The target is the RNase III domain of Arabidopsis thaliana NUCLEAR FUSION DEFECTIVE 2.

Target sequence: LAKLQTQIGYKFNNINLLRRAMTHASFSQENNKALSIFGTHIIETAVSLQFLAKDIDISSKALGRLISEVSNVESSCALDGDRLGLGKIIRVSTKTDASNSAILCTGFRAIFGAIAIDAG

Starting minibinder: NDYDLDDPADAERAGREYQIRLLNLIERMRDDPGDEEARREFREAQSRFRDFVRDLLERARNGSAAQRRAAGMLLIERILIDLAGERAQ

The two are predicted to dock like this:
Amino acid sequence: LAKLQTQIGYKFNNINLLRRAMTHASFSQENNKALSIFGTHIIETAVSLQFLAKDIDISSKALGRLISEVSNVESSCALDGDRLGLGKIIRVSTKTDASNSAILCTGFRAIFGAIAIDAG
Amino acid sequence: NDYDLDDPADAERAGREYQIRLLNLIERMRDDPGDEEARREFREAQSRFRDFVRDLLERARNGSAAQRRAAGMLLIERILIDLAGERAQ
């Protein structure tokens, strides 16, 4: 987890939030599903704020496309999770492949949910 | 590119300016993959924005709840910009 904190440039006050974010449902009942749902909203809010700050009159179609690009499992979310090396960090059961795109994406989203809780 | 973290309005202005510039540089890199100047400018601005966010988070630790939430959101925005820049290269 220390390497992941360096990669994202944030040191958690409560490291158990990051550990929870890196725990797939196959591993424990205490897992990243709720954090991932929350993290999705956090990511979409952040993208919205970025592009509205750039152009308050951005069309709804253009903004929707930009948000969707960040949210796509195969094209963005899972690739970003893979770039962060989450396949080697996310705790899964022995029969589960942590490199699965959906698992990588869920973990990626959960990191942002955990950051929002820990920083606020 | 100077800012005063003791002035919340100036900190907010600086953060927005960093984001707008970095997003425009990402667009330039996506539109022209051979634009080496855009890549150089992005790396420089990215480094400065990382330093800005680190300093803001440290200041916010002893600040109000609103200041901590704002700094946290800016951190999230910075991370997303870093990843988008990587995709554009």

Every structure and binding outcome here is computed, not measured.

## Step 1: I79L

The binder's I79, on helix 3, rests against the target's I8 and F112. Does I79L hurt binding?

No, predicted binding is essentially unchanged, and the starting design remains the running best. Leucine keeps both partners, probably because it matches isoleucine in size and greasiness.

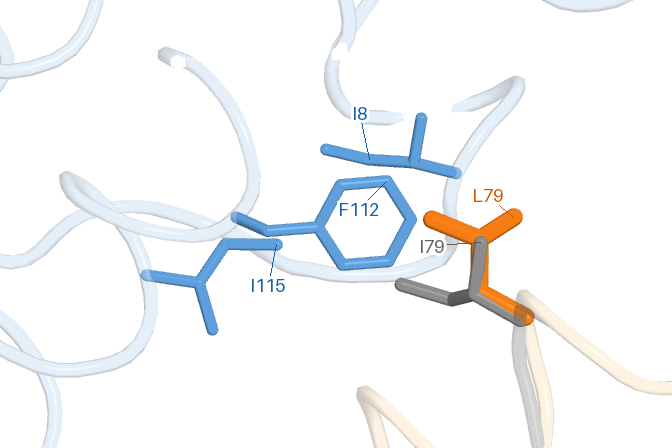
I79L beside target I8, F112 and I115, with the old side chain gray, the new one orange and target residues blue. Only one of the repeated predictions is pictured each time, with dashes for its possible hydrogen bonds; a bond that most other predictions lack is treated as absent in the text.

## Step 2: M73Y, I76L, E77F

Binder M73 touches target A46 and L49; I76 meets I42, F112, I115 and A116; E77 lies against A46 and Q50. What affinity change should we expect from M73Y, I76L and E77F?

A large predicted decrease. L76 loses target I42 and A116, F77 loses a backbone hydrogen bond to Q50, and helix 1 loses its polar links to target K54. The added rings may displace the binder.

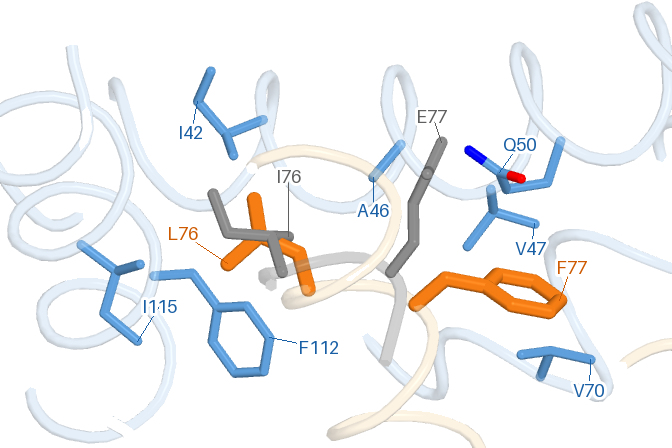
I76L and E77F near target I42, A46, Q50 and F112.

## Step 3: L80I, I81H, L83N

Binder L80 contacts target I43 and F112, I81 grazes Q50, and L83 meets D80 and F108. True or false: with L80I, I81H and L83N, binding stays about equal to the running best's?

False; it is predicted to be far worse, and no reliable bound arrangement emerges. Lost hydrophobic surface is a plausible cause, though no single swap can be blamed.

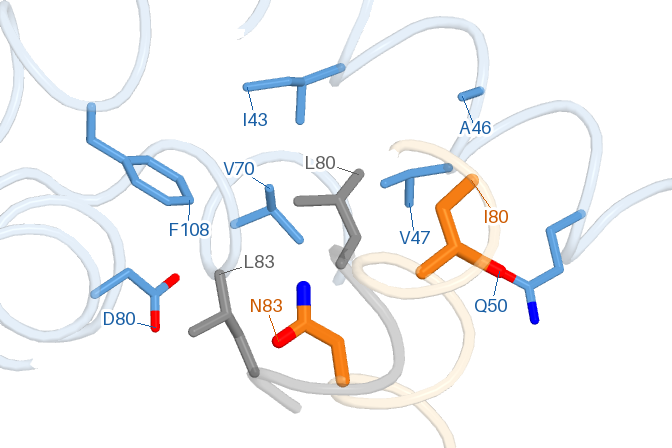
L80I and L83N near target I43, D80 and F108.

## Step 4: L23M

On helix 1, binder L23 leans on target Q50 and K54. What would you expect from L23M?

Expect slightly stronger binding; this becomes the running best. Methionine keeps those neighbors and adds target F51, probably because its flexible chain reaches farther.

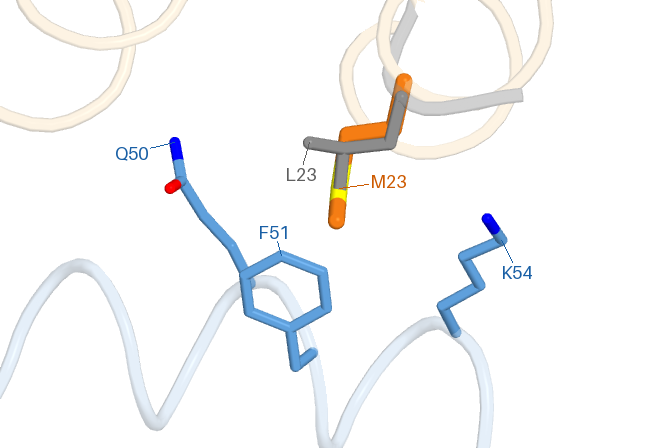
L23M beside target Q50, F51 and K54.

## Step 5: N1S, E77Q, R78N

Binder N1, in a loop, has no lasting partner, E77 meets target A46 and Q50, and R78 hydrogen-bonds to the backbone of target I8. Do N1S, E77Q and R78N hurt?

No, they help predicted binding, and all are carried forward. S1 and N78 hold no stable contact, while Q77 adds a hydrogen bond to the backbone of target A46. An amide can donate this bond where a carboxylate cannot, which may explain the gain, but Q77 is not tested alone.

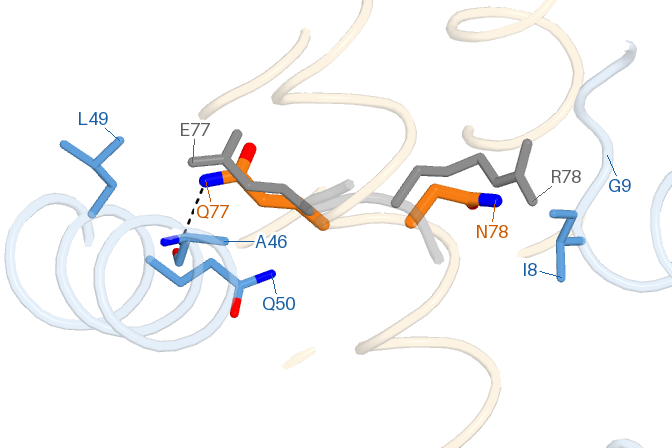
E77Q and R78N near target I8, A46 and Q50.

## Step 6: M23L, N24D, L57Q

Binder M23 touches target Q50, F51 and K54, N24 hydrogen-bonds to K54, and L57, on helix 2, meets Y10. How should affinity change with M23L, N24D and L57Q?

It is predicted to fall. Yet L23 and Q57 keep the same partners, and D24 forms a salt bridge with target K54, so the contacts leave the loss unexplained.

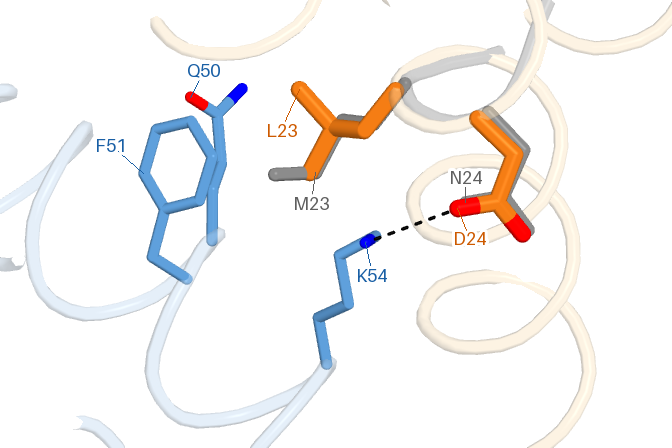
M23L and N24D beside target Q50, F51 and K54.

## Step 7: I79W

Binder I79 still sits against target I8 and F112. Suppose the I79W variant binds about as well as the running best. True or false?

False; modelled binding is worse. Tryptophan also reaches target L84, F108, I111 and I115, but a site that accepts isoleucine or leucine may be crowded by so large a ring.

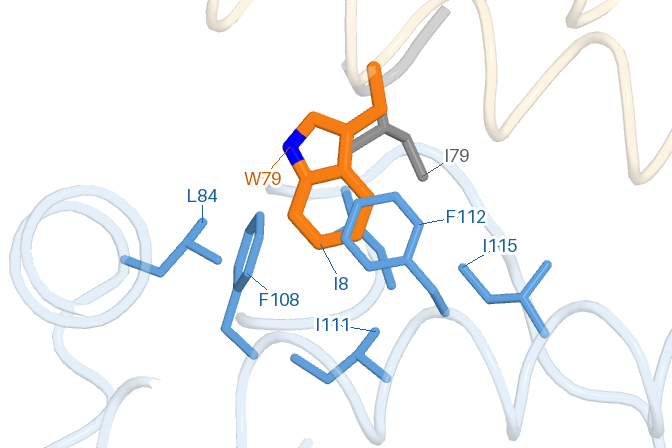
I79W among target I8, L84, F108, I111, F112 and I115.

## Step 8: R16V, I20A, L75F

Binder R16 touches target A53, I20 touches A53 and K54, and L75 meets Y10. What would R16V, I20A and L75F do?

Expect much weaker binding. V16 keeps target A53 and F75 adds I8, G9 and I115, but A20 loses its partners, and binder N24 and E27 release target K54. Helix 1 may be losing its grip.

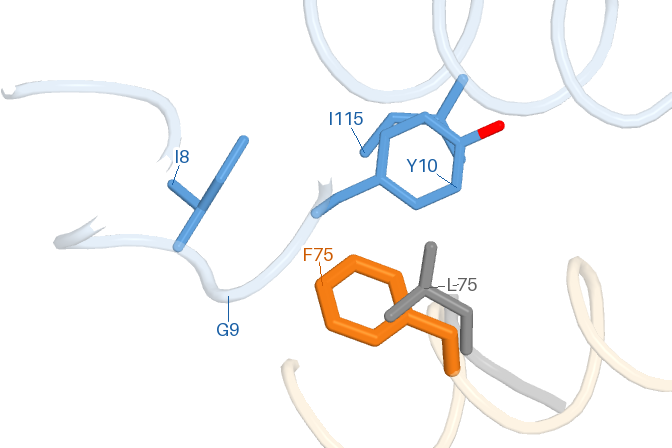
L75F beside target I8, G9, Y10 and I115.

## Step 9: M23R, N24W, I79L

Binder M23 spans target Q50, F51 and K54, N24 bonds to K54, and I79 meets I8 and F112. Do M23R, N24W and I79L hurt?

Yes, predicted binding weakens. R23 retains only target Q50, W24 finds no lasting partner, and binder E27 loses its salt bridge. Since I79L alone is neutral in step 1, suspicion falls on helix 1, where arginine may repel target K54.

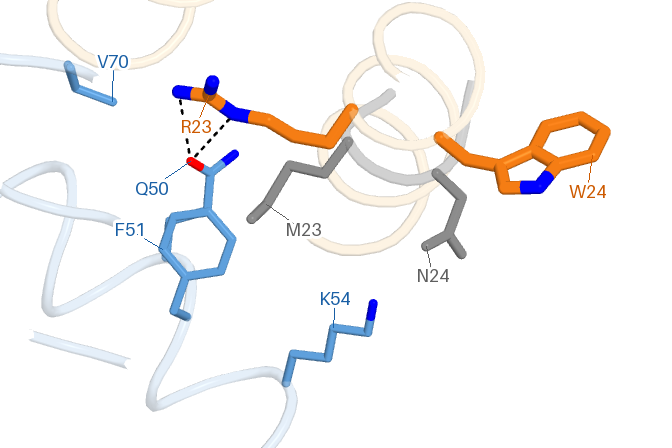
M23R and N24W near target Q50, F51 and K54.

## Step 10: M23S, R68F, L83V

Binder M23 covers target Q50, F51 and K54, R68 brushes A119, and L83 meets D80 and F108. Which way does affinity move with M23S, R68F and L83V?

Sharply down, in the prediction, with the binder's placement uncertain. Shorter side chains at 23 and 83 may weaken both helices' hold at once.

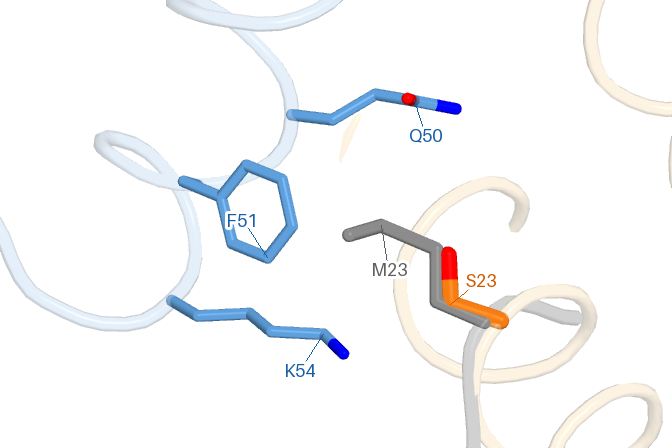
M23S beside target Q50, F51 and K54.

## Step 11: E27D, L80Y, E86W

Binder E27 forms a salt bridge with target K54, L80 contacts I43 and F112, and E86 skims target R83. Is it true that E27D, L80Y and E86W leave binding about equal?

No, computed binding is far worse. D27 keeps the bridge and W86 rests on target R83, while Y80 trades target F112 for V47, V70, S71 and F108. Tyrosine may be too long for leucine's seat, despite new hydrogen bonds to the target backbone.

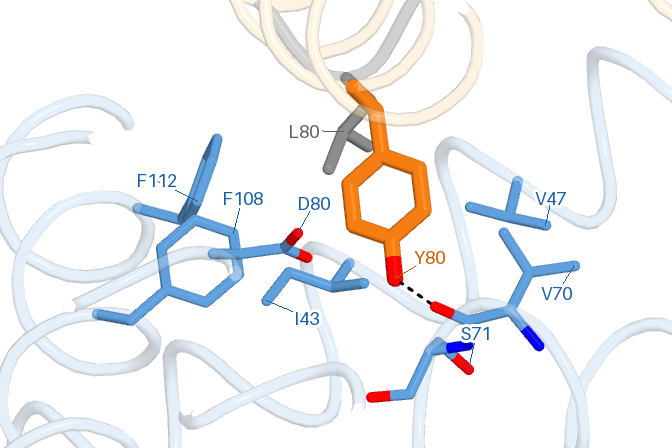
L80Y among target I43, V70, S71, F108 and F112.

## Step 12: I20V, L83K

Binder I20 lies against target A53 and K54, and L83 against target D80 and F108. What do you expect from I20V and L83K?

Expect slightly stronger binding, giving a new running best. V20 keeps its partners, K83 adds target L84, and binder R87 settles against target S76, L79 and D80. Lysine may suit this spot by offering both a greasy stem and a positive tip near acidic D80.

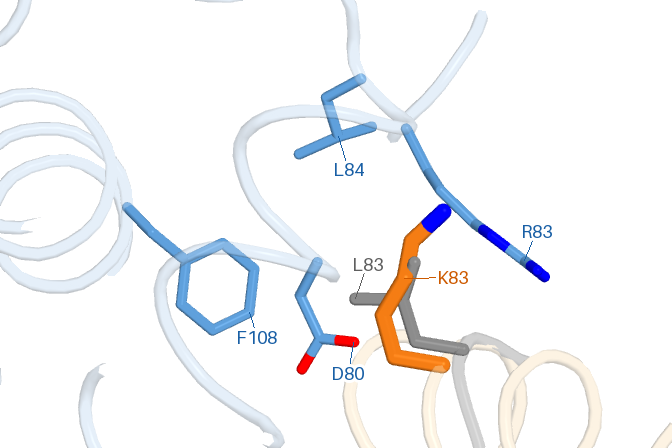
L83K beside target D80, R83, L84 and F108.

## Step 13: E27Q, L57F, L80N

Binder E27 pairs with target K54, L57 touches Y10, and L80 meets I43 and F112. Do E27Q, L57F and L80N hurt binding?

Yes, predicted binding suffers greatly, and no dependable complex forms. Likely causes include a polar asparagine in a hydrophobic site and the lost charge at 27.

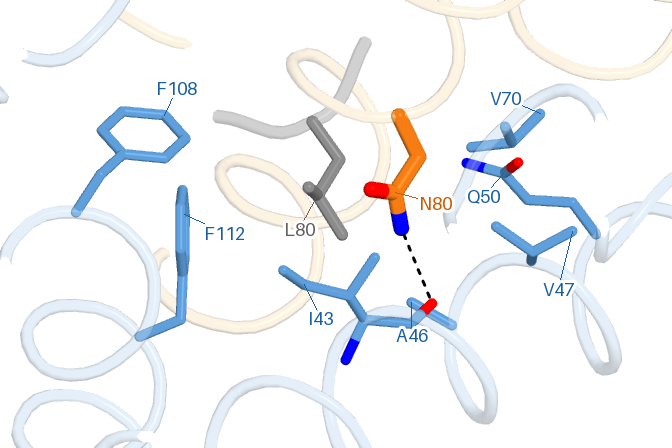
L80N near target I43, V47, F108 and F112.

## Step 14: R69V, I79M, I81Y

Binder R69 grazes target G120, I79 meets I8 and F112, and I81 now rests on Q50. What is the expected affinity change for R69V, I79M and I81Y?

A large decrease. The modelled placement is too uncertain for contacts to tell us why.

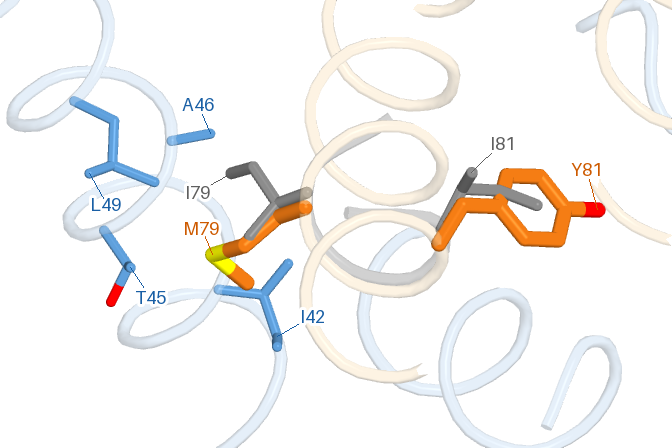
I79M and I81Y near target I42, T45, A46 and L49, with the old binder laid onto the new pose.

## Step 15: R68F, M73N, Q77V

Binder R68 brushes target A119, M73 touches A46 and L49, and Q77 hydrogen-bonds to A46 and Q50. True or false: R68F, M73N and Q77V make little difference?

False; predicted binding is far worse, with no trustworthy docking. Valine cannot make glutamine's side-chain bond, and asparagine is shorter and more polar than methionine; either might contribute.

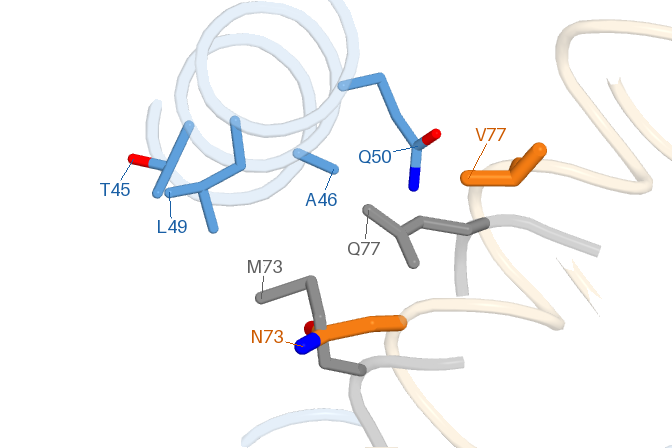
Q77V and M73N near target T45, A46, L49 and Q50.

## Step 16: V20I, F42Y, L75A

Binder V20 touches target A53 and K54, F42 on helix 2 has no regular target partner, and L75 meets Y10 and I115. What would follow from V20I, F42Y and L75A?

Expect roughly unchanged binding, so the running best stands. I20 keeps the same neighbors, Y42 stays unengaged, and A75 only grazes target Y10. Leucine's bulk at 75 appears dispensable.

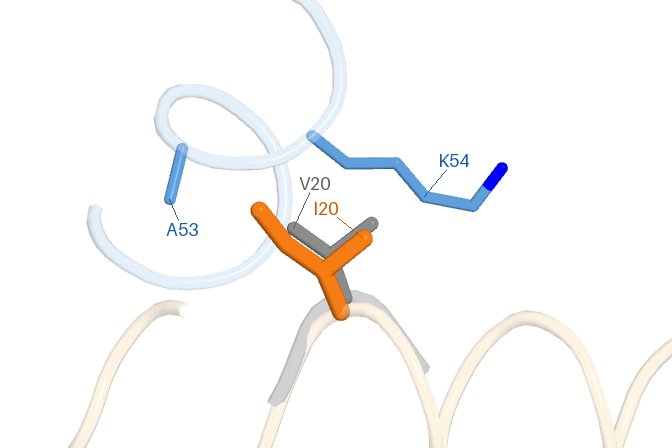
V20I beside target A53 and K54.

## Step 17: K83L

Binder K83 lies against target D80, L84 and F108. Does K83L hurt?

Yes, predicted binding drops, and lysine stays. Leucine loses target L84, while binder R87 shifts close to the like-charged target R83. This lone swap shows that lysine helps in this background, perhaps partly by influencing where R87 sits.

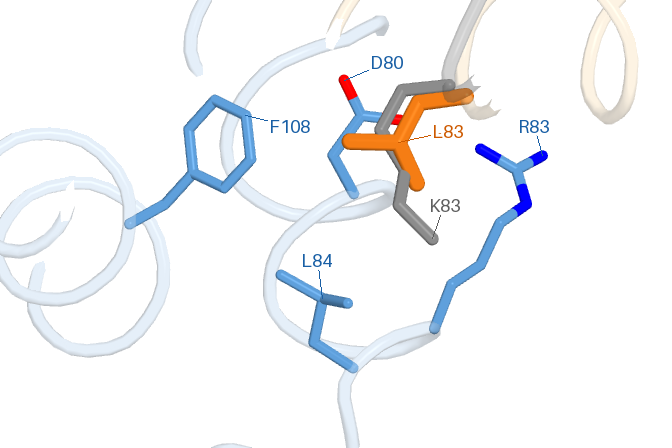
K83L beside target D80, R83, L84 and F108.

## Step 18: L57Q, L75A, K83L

Binder L57 touches target Y10, L75 meets Y10 and I115, and K83 meets target D80, L84 and F108. What affinity change comes with L57Q, L75A and K83L?

A slight predicted increase, and all are kept. Q57 hydrogen-bonds to the backbone of target G9 and K11, A75 rests on Y10, and L83 touches target D80, R83 and F108. Q57 lacks those bonds in step 6, with L75 present, so alanine may give it room and offset the loss of lysine. That pairing is not tested on its own.

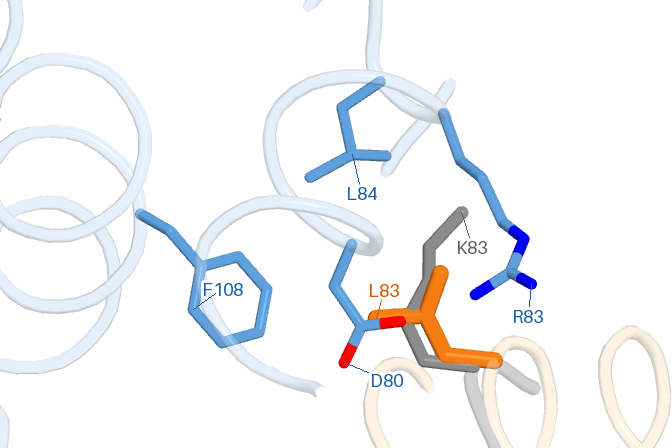
K83L near target D80, R83, L84 and F108.

## What the target wants

The overall best comes from step 18 and is predicted to bind far better than the start, with a confidently modelled interface. It carries N1S, I20V, L23M, L57Q, L75A, E77Q and R78N.

Final sequence: SDYDLDDPADAERAGREYQVRLMNLIERMRDDPGDEEARREFREAQSRFRDFVRDLQERARNGSAAQRRAAGMLAIQNILIDLAGERAQ

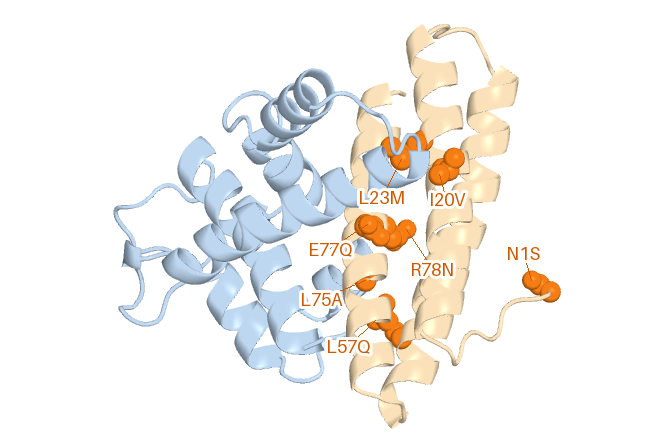
The final complex, with the target pale blue, the binder pale orange and side chains that differ from the start as orange spheres.

The predictions favor medium aliphatic side chains at binder positions 76, 79 and 80, gathered around target F112, with M73 and Q77 beside target A46. On helix 1 they favor valine or isoleucine at 20, methionine at 23, and N24 and E27 as partners for target K54. Near target Y10, glutamine at 57 appears to work with alanine at 75. Lysine beats leucine at binder position 83 in the direct comparison, although the best design has leucine.

The predictions argue against tryptophan at 79 and, less certainly because the swaps come in groups, against replacing L80, putting rings at 73 and 77, shrinking 20 to alanine, or disturbing the bonds to target K54. Side chains that fit their site generally fare better than those that simply touch more of the target.